Substitutions in a minibinder against ribosomal protein uL22

The target is large ribosomal subunit protein uL22 from Acholeplasma laidlawii.

Target sequence: MEAKAIGKTIRIAPRKVRLVVDLIRGKNVKEAQAILMFTPRGASPVIAKVLDSAIANATHNLNLNPENLFVKEVWANESITMKRMLPRAKGSGHLIRKRTSHITVVVAERE

Starting minibinder: QEKEYDLDEVMEELYKMRKYIEEAELSEEKIIKAVKIMVELYRYALDNGSVTDKQLKAIKKALYFIINGNDVDVDFKAILNQ

This is the structural model for those sequences.
Amino acid sequence: MEAKAIGKTIRIAPRKVRLVVDLIRGKNVKEAQAILMFTPRGASPVIAKVLDSAIANATHNLNLNPENLFVKEVWANESITMKRMLPRAKGSGHLIRKRTSHITVVVAERE
Amino acid sequence: QEKEYDLDEVMEELYKMRKYIEEAELSEEKIIKAVKIMVELYRYALDNGSVTDKQLKAIKKALYFIINGNDVDVDFKAILNQ
Repeated sequence: MEAKAIGKTIRIAPRKVRLVVDLIRGKNVKEAQAILMFTPRGASPVIAKVLDSAIANATHNLNLNPENLFVKEVWANESITMKRMLPRAKGSGHLIRKRTSHITVVVAERE
Repeated sequence: QEKEYDLDEVMEELYKMRKYIEEAELSEEKIIKAVKIMVELYRYALDNGSVTDKQLKAIKKALYFIINGNDVDVDFKAILNQ
């Protein structure tokens, strides 16, 4: 049995998210949480929140033992690109092309 | 007598280490090695309740070598069982 959670439209580019998700793929959930805690990337706390939701879905909905859970799958897909062109936002402007991500975490019991 | 650090004190040191590796702008390979060291220290502190000053200093030394480009294979078991 497995459970998942999705973080939708996270304002972090998929490439930057993928750097961090690769660290936790295949790890038990306690180790994954520790990895995210100490990885100094902007995506780390967001991925940790999605992971915590997946764990809660597994424990609450499926009565799975959190001590046996591992990150079976985790990935980032591109979501919408935020294309707000501020007309002549002068001087300091970031022109508005911000990539966003859908982050999916799947946890499952180990055999 | 050698000072021991409880879990709260170890956590404070771990957050300092995280800030240090963030400011050092390490390559992905070095970040992976540094995070592995920090996770092992954290797990040890959870399992044992404390960490000796000797163990903490050895972990900090290993982190320093990673940051400064030394190619060091860290034997966490040897460091933590000193």

All structures and the effects of all sequence changes described here are computed predictions, not measurements.

1. If the binder is given I21->W, it is predicted to bind the target worse. In the starting design, I21 sits in helix 1 and rests against P40, in a loop of the target. With tryptophan there, the prediction finds no reliable placement for the binder, so there are no new contacts to compare. The indole ring may simply be too large for the space beside the proline. The starting sequence remains the working design.

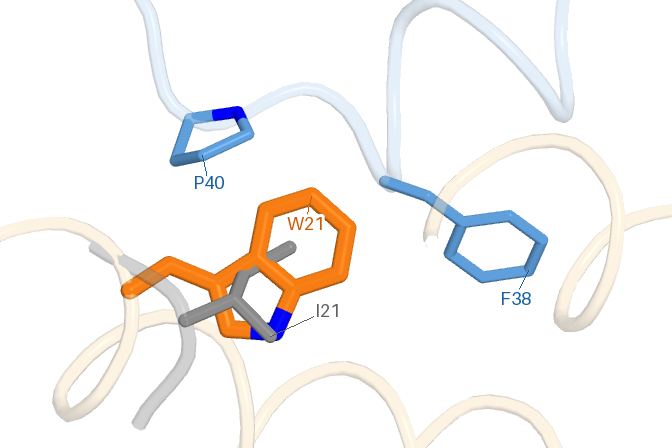
Binder substitution I21->W near target F38 and P40, with the old side chain in gray, the new one in orange and target residues in blue. The close-ups each come from a single predicted structure, whose polar contacts are dashed; the discussion ignores those that don't recur across predictions.

2. With R43->M applied, binding is predicted to be enhanced. The arginine, in helix 2, has no lasting contact with the target, whereas methionine lies against target K30. Lysine has a long hydrocarbon stem beneath its positive tip, so a flexible, uncharged side chain probably makes a better neighbor than another positive one. M43 goes into the working design.

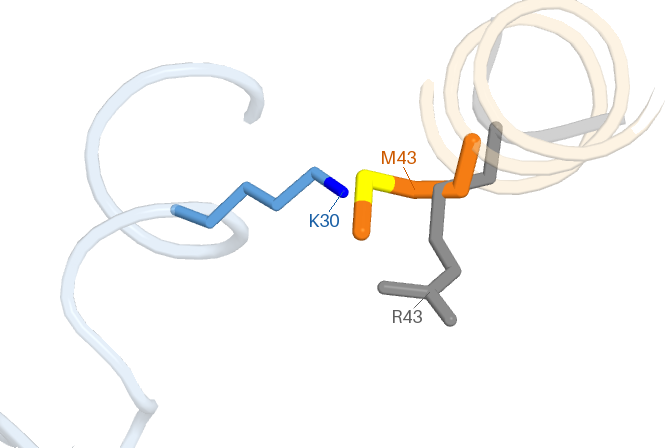
Binder substitution R43->M beside target K30.

3. The binder bearing E22->A is expected to stick to the target about as well as the working design. Both glutamate and alanine reach target P40 from this spot in helix 1. That suggests the contact needs only the base of the side chain, and that the carboxylate adds little. With nothing gained, E22 stays.

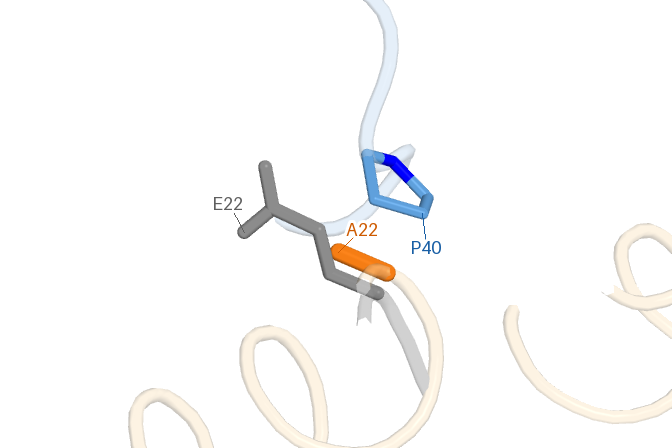
Binder substitution E22->A beside target P40.

4. With L14->V and V35->L together, the binder is expected to bind much less avidly. In the working design, L14 in helix 1 touches target F38, and V35 in helix 2 meets target I35 and T39. The variant cannot be positioned on the target with any certainty. Both substitutions stay hydrophobic, but one shortens a side chain and the other lengthens one, so shape appears to matter here. Either or both could be responsible, and neither is kept.

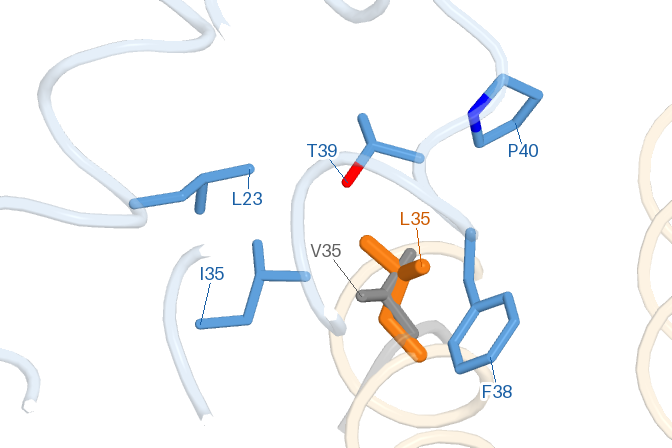
Binder substitution V35->L among target L23, I35, F38, T39 and P40.

5. For I31->T with D47->E, the predicted effect on binding is roughly neutral. Both positions are in helix 2. Binder I31 only grazes target P40 and R41, while the threonine hydroxyl forms a hydrogen bond to R41. Neither acid at position 47 engages the target consistently, and binder E28 loses its contact with target L19. The gain and the loss may offset each other, and the working design is unchanged.

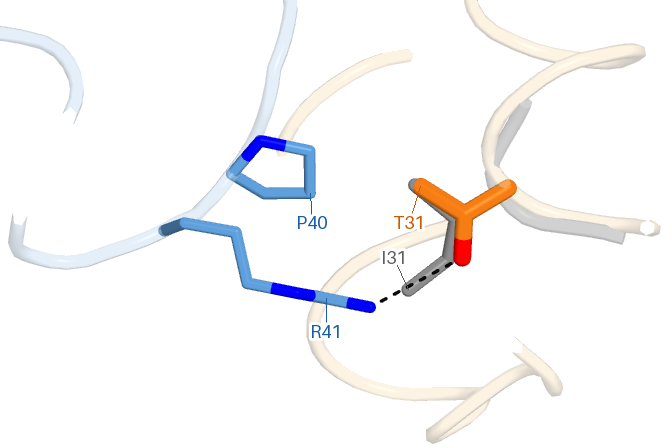
Binder substitution I31->T near target P40 and R41.

6. Carrying M11->F, the binder is predicted to attach more firmly. The methionine in helix 1 touches only target F38, but phenylalanine covers target M37 too. A broad aromatic ring plausibly suits this pair of hydrophobic side chains. Other binder residues also gain: R18 adds a hydrogen bond to the backbone of target T39, I31 settles against target P40, and Y42 reaches target M37. F11 is carried forward.

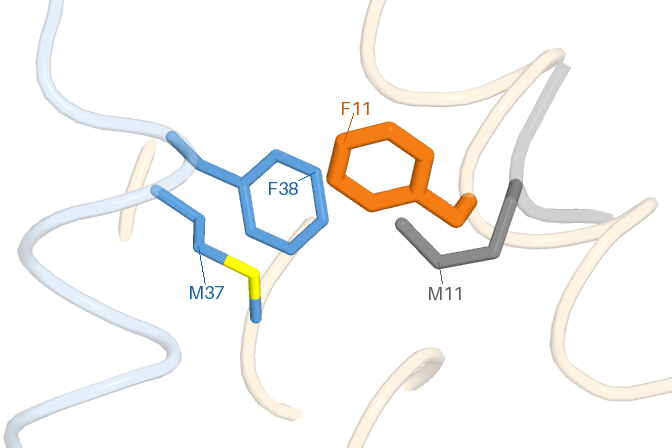
Binder substitution M11->F beside target M37 and F38.

7. If the binder is given F11->L and L46->E, it is predicted to bind worse. Leucine at 11 keeps target F38 but gives up M37, and binder R18 loses its bond to the target T39 backbone. In helix 2, L46 hardly reaches target K30, whereas E46 lies against it and forms a salt bridge, as does binder D47. Binder Y15 and I21 also pick up target F38 and P40, respectively. These gains evidently fall short. Losing the ring at 11 is a reasonable suspect given round 6, but the substitutions are not tested apart, and both are dropped.

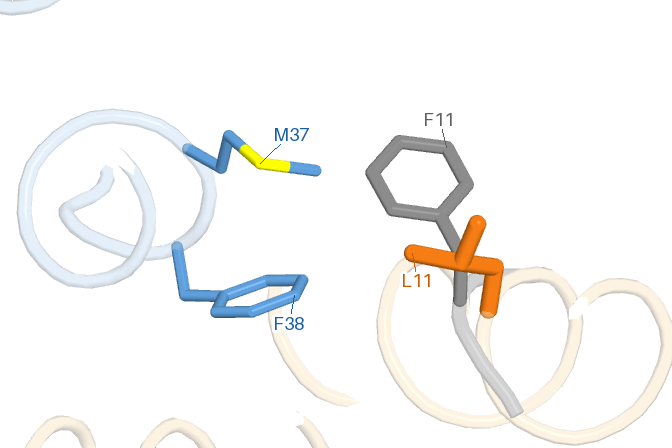
Binder substitution F11->L beside target M37 and F38.

8. With D6->N and I31->M applied, predicted binding is enhanced. Position 6 lies in a binder loop and has no stable target contact as either residue. At 31, isoleucine touches only target P40, while the longer, unbranched methionine extends along target T39, P40 and R41. That wider coverage is the more visible explanation, though removing a negative charge at 6 could also contribute. Both substitutions enter the working design.

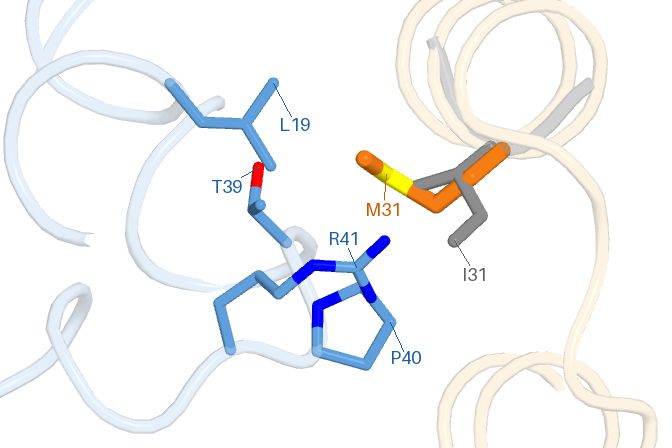
Binder substitution I31->M with target L19, T39, P40 and R41.

9. The binder bearing R18->A is expected to stick less well than the working design. From helix 1, R18 lies across target F38 and P40 and hydrogen-bonds to the backbone of target M37 and T39, where a helix gives way to a loop. Alanine retains only the F38 contact. Backbone carbonyls at the end of a helix often lack partners, so a long, positive hydrogen-bond donor probably fits well here. R18 stays.

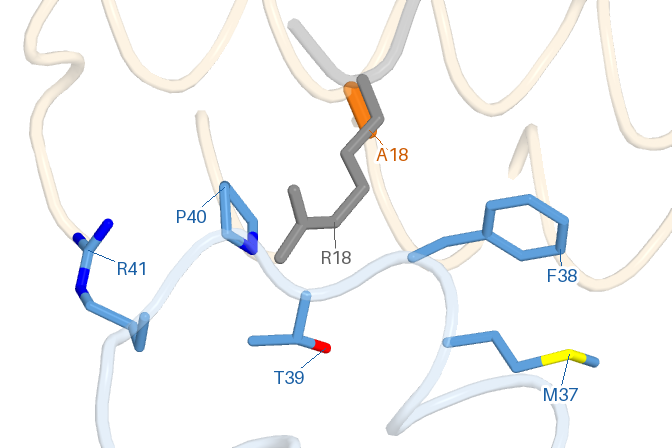
Binder substitution R18->A beside the target stretch from M37 to R41.

10. With R18->H and M43->Q, the binder is modelled as binding far less avidly. The shorter histidine touches target F38 but loses P40 and the backbone hydrogen bonds. M43, which by now lies against target K30 and E31, becomes a polar glutamine that just brushes E31. Binder F11 also comes away from target M37 and F38, although I21 gains target P40. The damage is spread across both helices and cannot be assigned to one substitution. Neither is adopted.

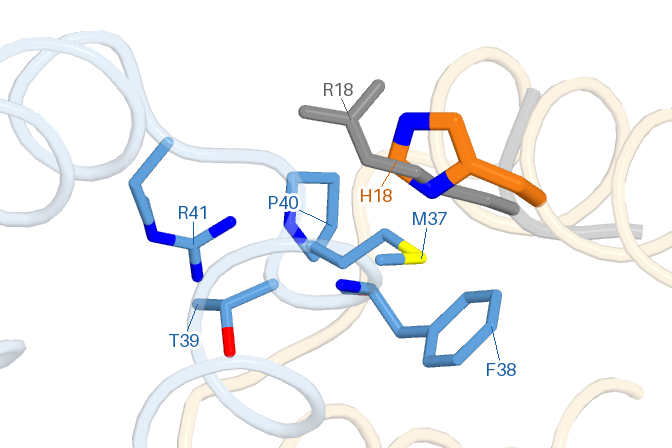
Binder substitution R18->H with target M37, F38, T39, P40 and R41.

11. For R18->K, the predicted effect on binding is about neutral. Lysine keeps the hydrogen bond to the target M37 backbone and lies along target M37, F38 and P40, but lacks arginine's bond to T39. A long, flexible chain with a positive tip seems to be enough, and the T39 bond looks dispensable in this setting. The working design keeps its arginine.

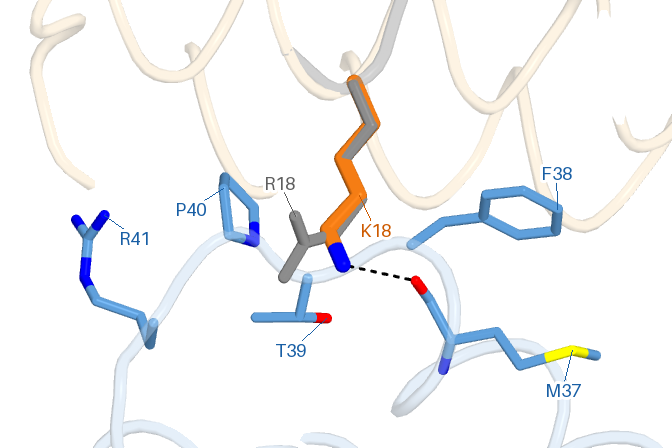
Binder substitution R18->K near target residues M37 through R41.

12. Carrying F11->M and L14->V, the binder is predicted to attach much less firmly. Both new side chains still touch target F38, and binder V39 now does too. However, position 11 and binder Y42 lose target M37, while binder R18 loses target P40 and its bond to the T39 backbone. Undoing round 6 probably accounts for some of the drop. The shorter valine may add to it, as L14->V is also part of the large drop in round 4, but it has not been tested alone. F11 and L14 remain.

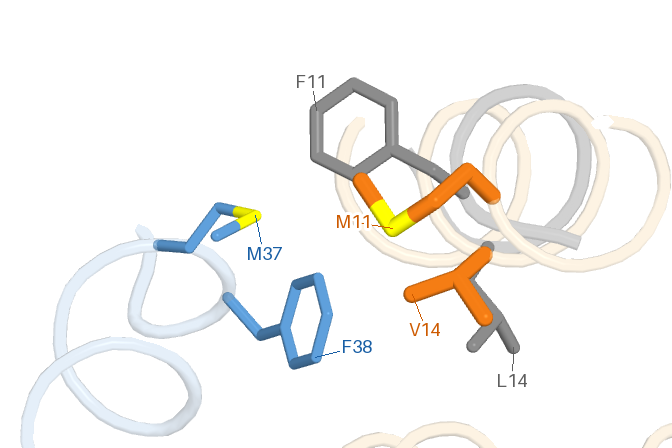
Binder substitutions F11->M and L14->V beside target M37 and F38.

13. If the binder is given R18->W, it is expected to bind far worse. Tryptophan preserves the contacts with target F38 and P40 but makes neither of arginine's backbone hydrogen bonds. Covering that surface is apparently not enough. Since alanine also lacks those bonds and costs less, the rigid bulk of the indole may bring a penalty of its own. R18 is retained.

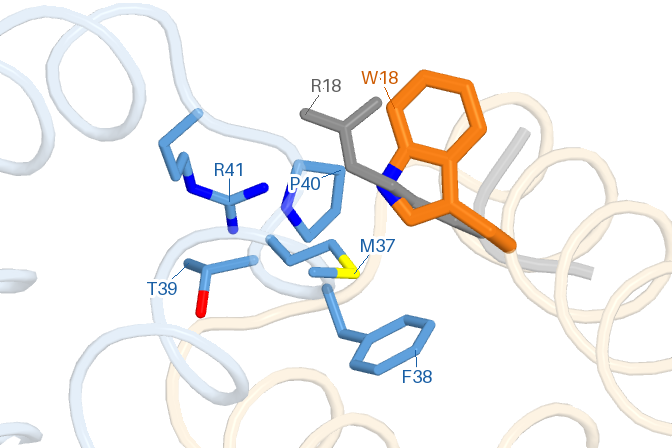
Binder substitution R18->W against the target segment from M37 to R41.

14. With Y42->L applied, binding is predicted to be greatly reduced. The tyrosine in helix 2 spans target A34, M37 and F38, while leucine reaches only F38. Binder R18 also loses its bond to the target T39 backbone, and a new contact between binder I21 and target P40 does not make up the difference. The length and flat face of the ring seem necessary to cover this side of the target helix. Y42 stays.

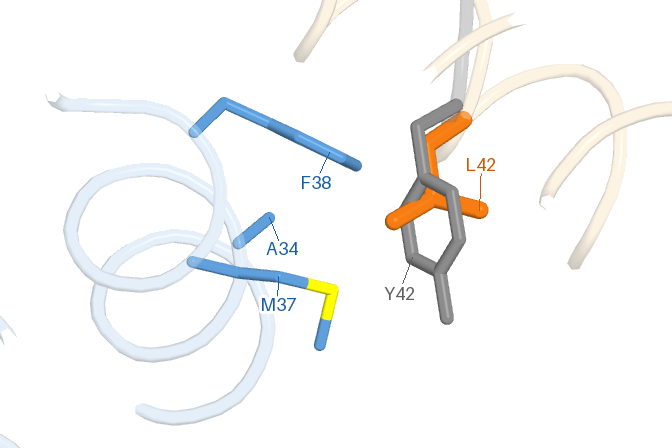
Binder substitution Y42->L beside target A34, M37 and F38.

15. The binder bearing V35->Y is expected to stick far more weakly than the working design. At this stage, binder V35 nestles against target F38 and T39. With tyrosine, no dependable bound arrangement emerges. The likely cause is crowding in a space suited to a small side chain, which would also fit the result with leucine in round 4. V35 is kept.

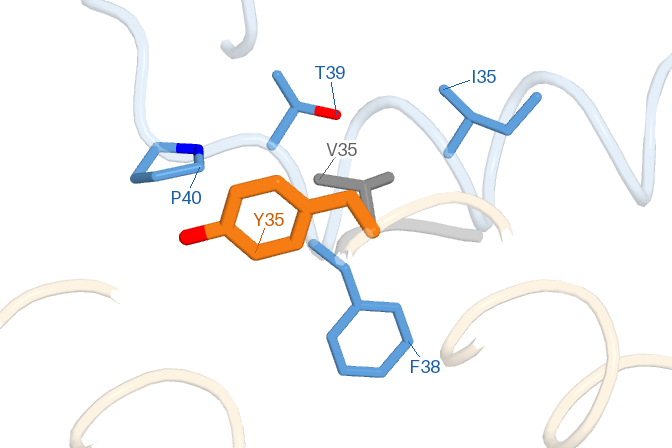
Binder substitution V35->Y among target I35, F38, T39 and P40.

16. With Y15->F, the binder is predicted to bind much as before. Either ring in helix 1 only skims target M37 and F38, so the tyrosine hydroxyl appears to contribute little. The working design keeps Y15.

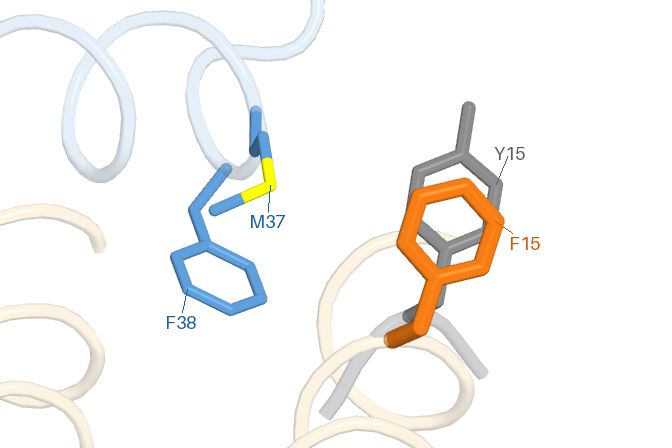
Binder substitution Y15->F near target M37 and F38.

The best design overall is the one from round 8, which carries D6->N, M11->F, I31->M and R43->M. It is predicted to bind far better than the starting design, and its interface is modelled with confidence.

Final sequence: QEKEYNLDEVFEELYKMRKYIEEAELSEEKMIKAVKIMVELYMYALDNGSVTDKQLKAIKKALYFIINGNDVDVDFKAILNQ

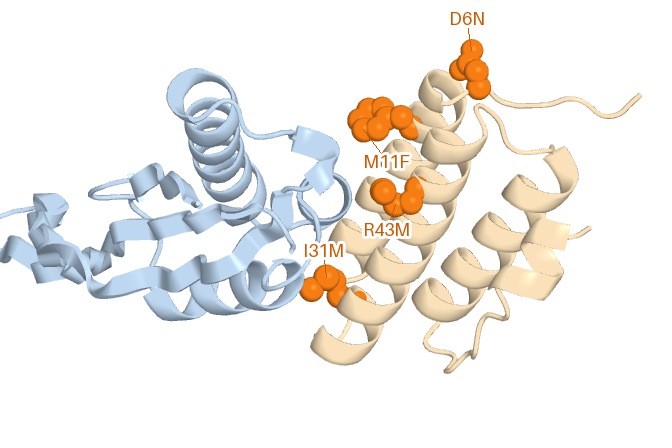
The whole final complex, with the target in pale blue, the binder in pale orange and the side chains that differ from the start as orange spheres.

Against this target, the predictions favor a mostly hydrophobic face built around target F38, which is met by binder F11, L14, R18, V35, M38 and Y42. Aromatic rings are preferred at binder positions 11 and 42, where they also cover target M37. Position 18 calls for a long, positive side chain, arginine or lysine, that can hydrogen-bond to the target M37 backbone. Position 35 does best with its small valine, and leucine is the safer choice at 14.

Toward the edges, the predictions favor methionine at binder 43, against target K30 and E31, and probably at binder 31, along the target loop from T39 to R41, though that gain comes together with D6->N. Binder E28, I32 and V39 complete the face at target L19, L23 and the A34 and I35 pair, respectively, but are not varied. Binder positions 15 and 22 tolerate the substitutions tried.

The predictions argue against bulky aromatics at binder 18, 21 and 35, against shortening 18 to alanine, and against replacing the rings at 11 and 42 with aliphatic side chains. They also give no support to trading contact with target M37 for salt bridges at the rim.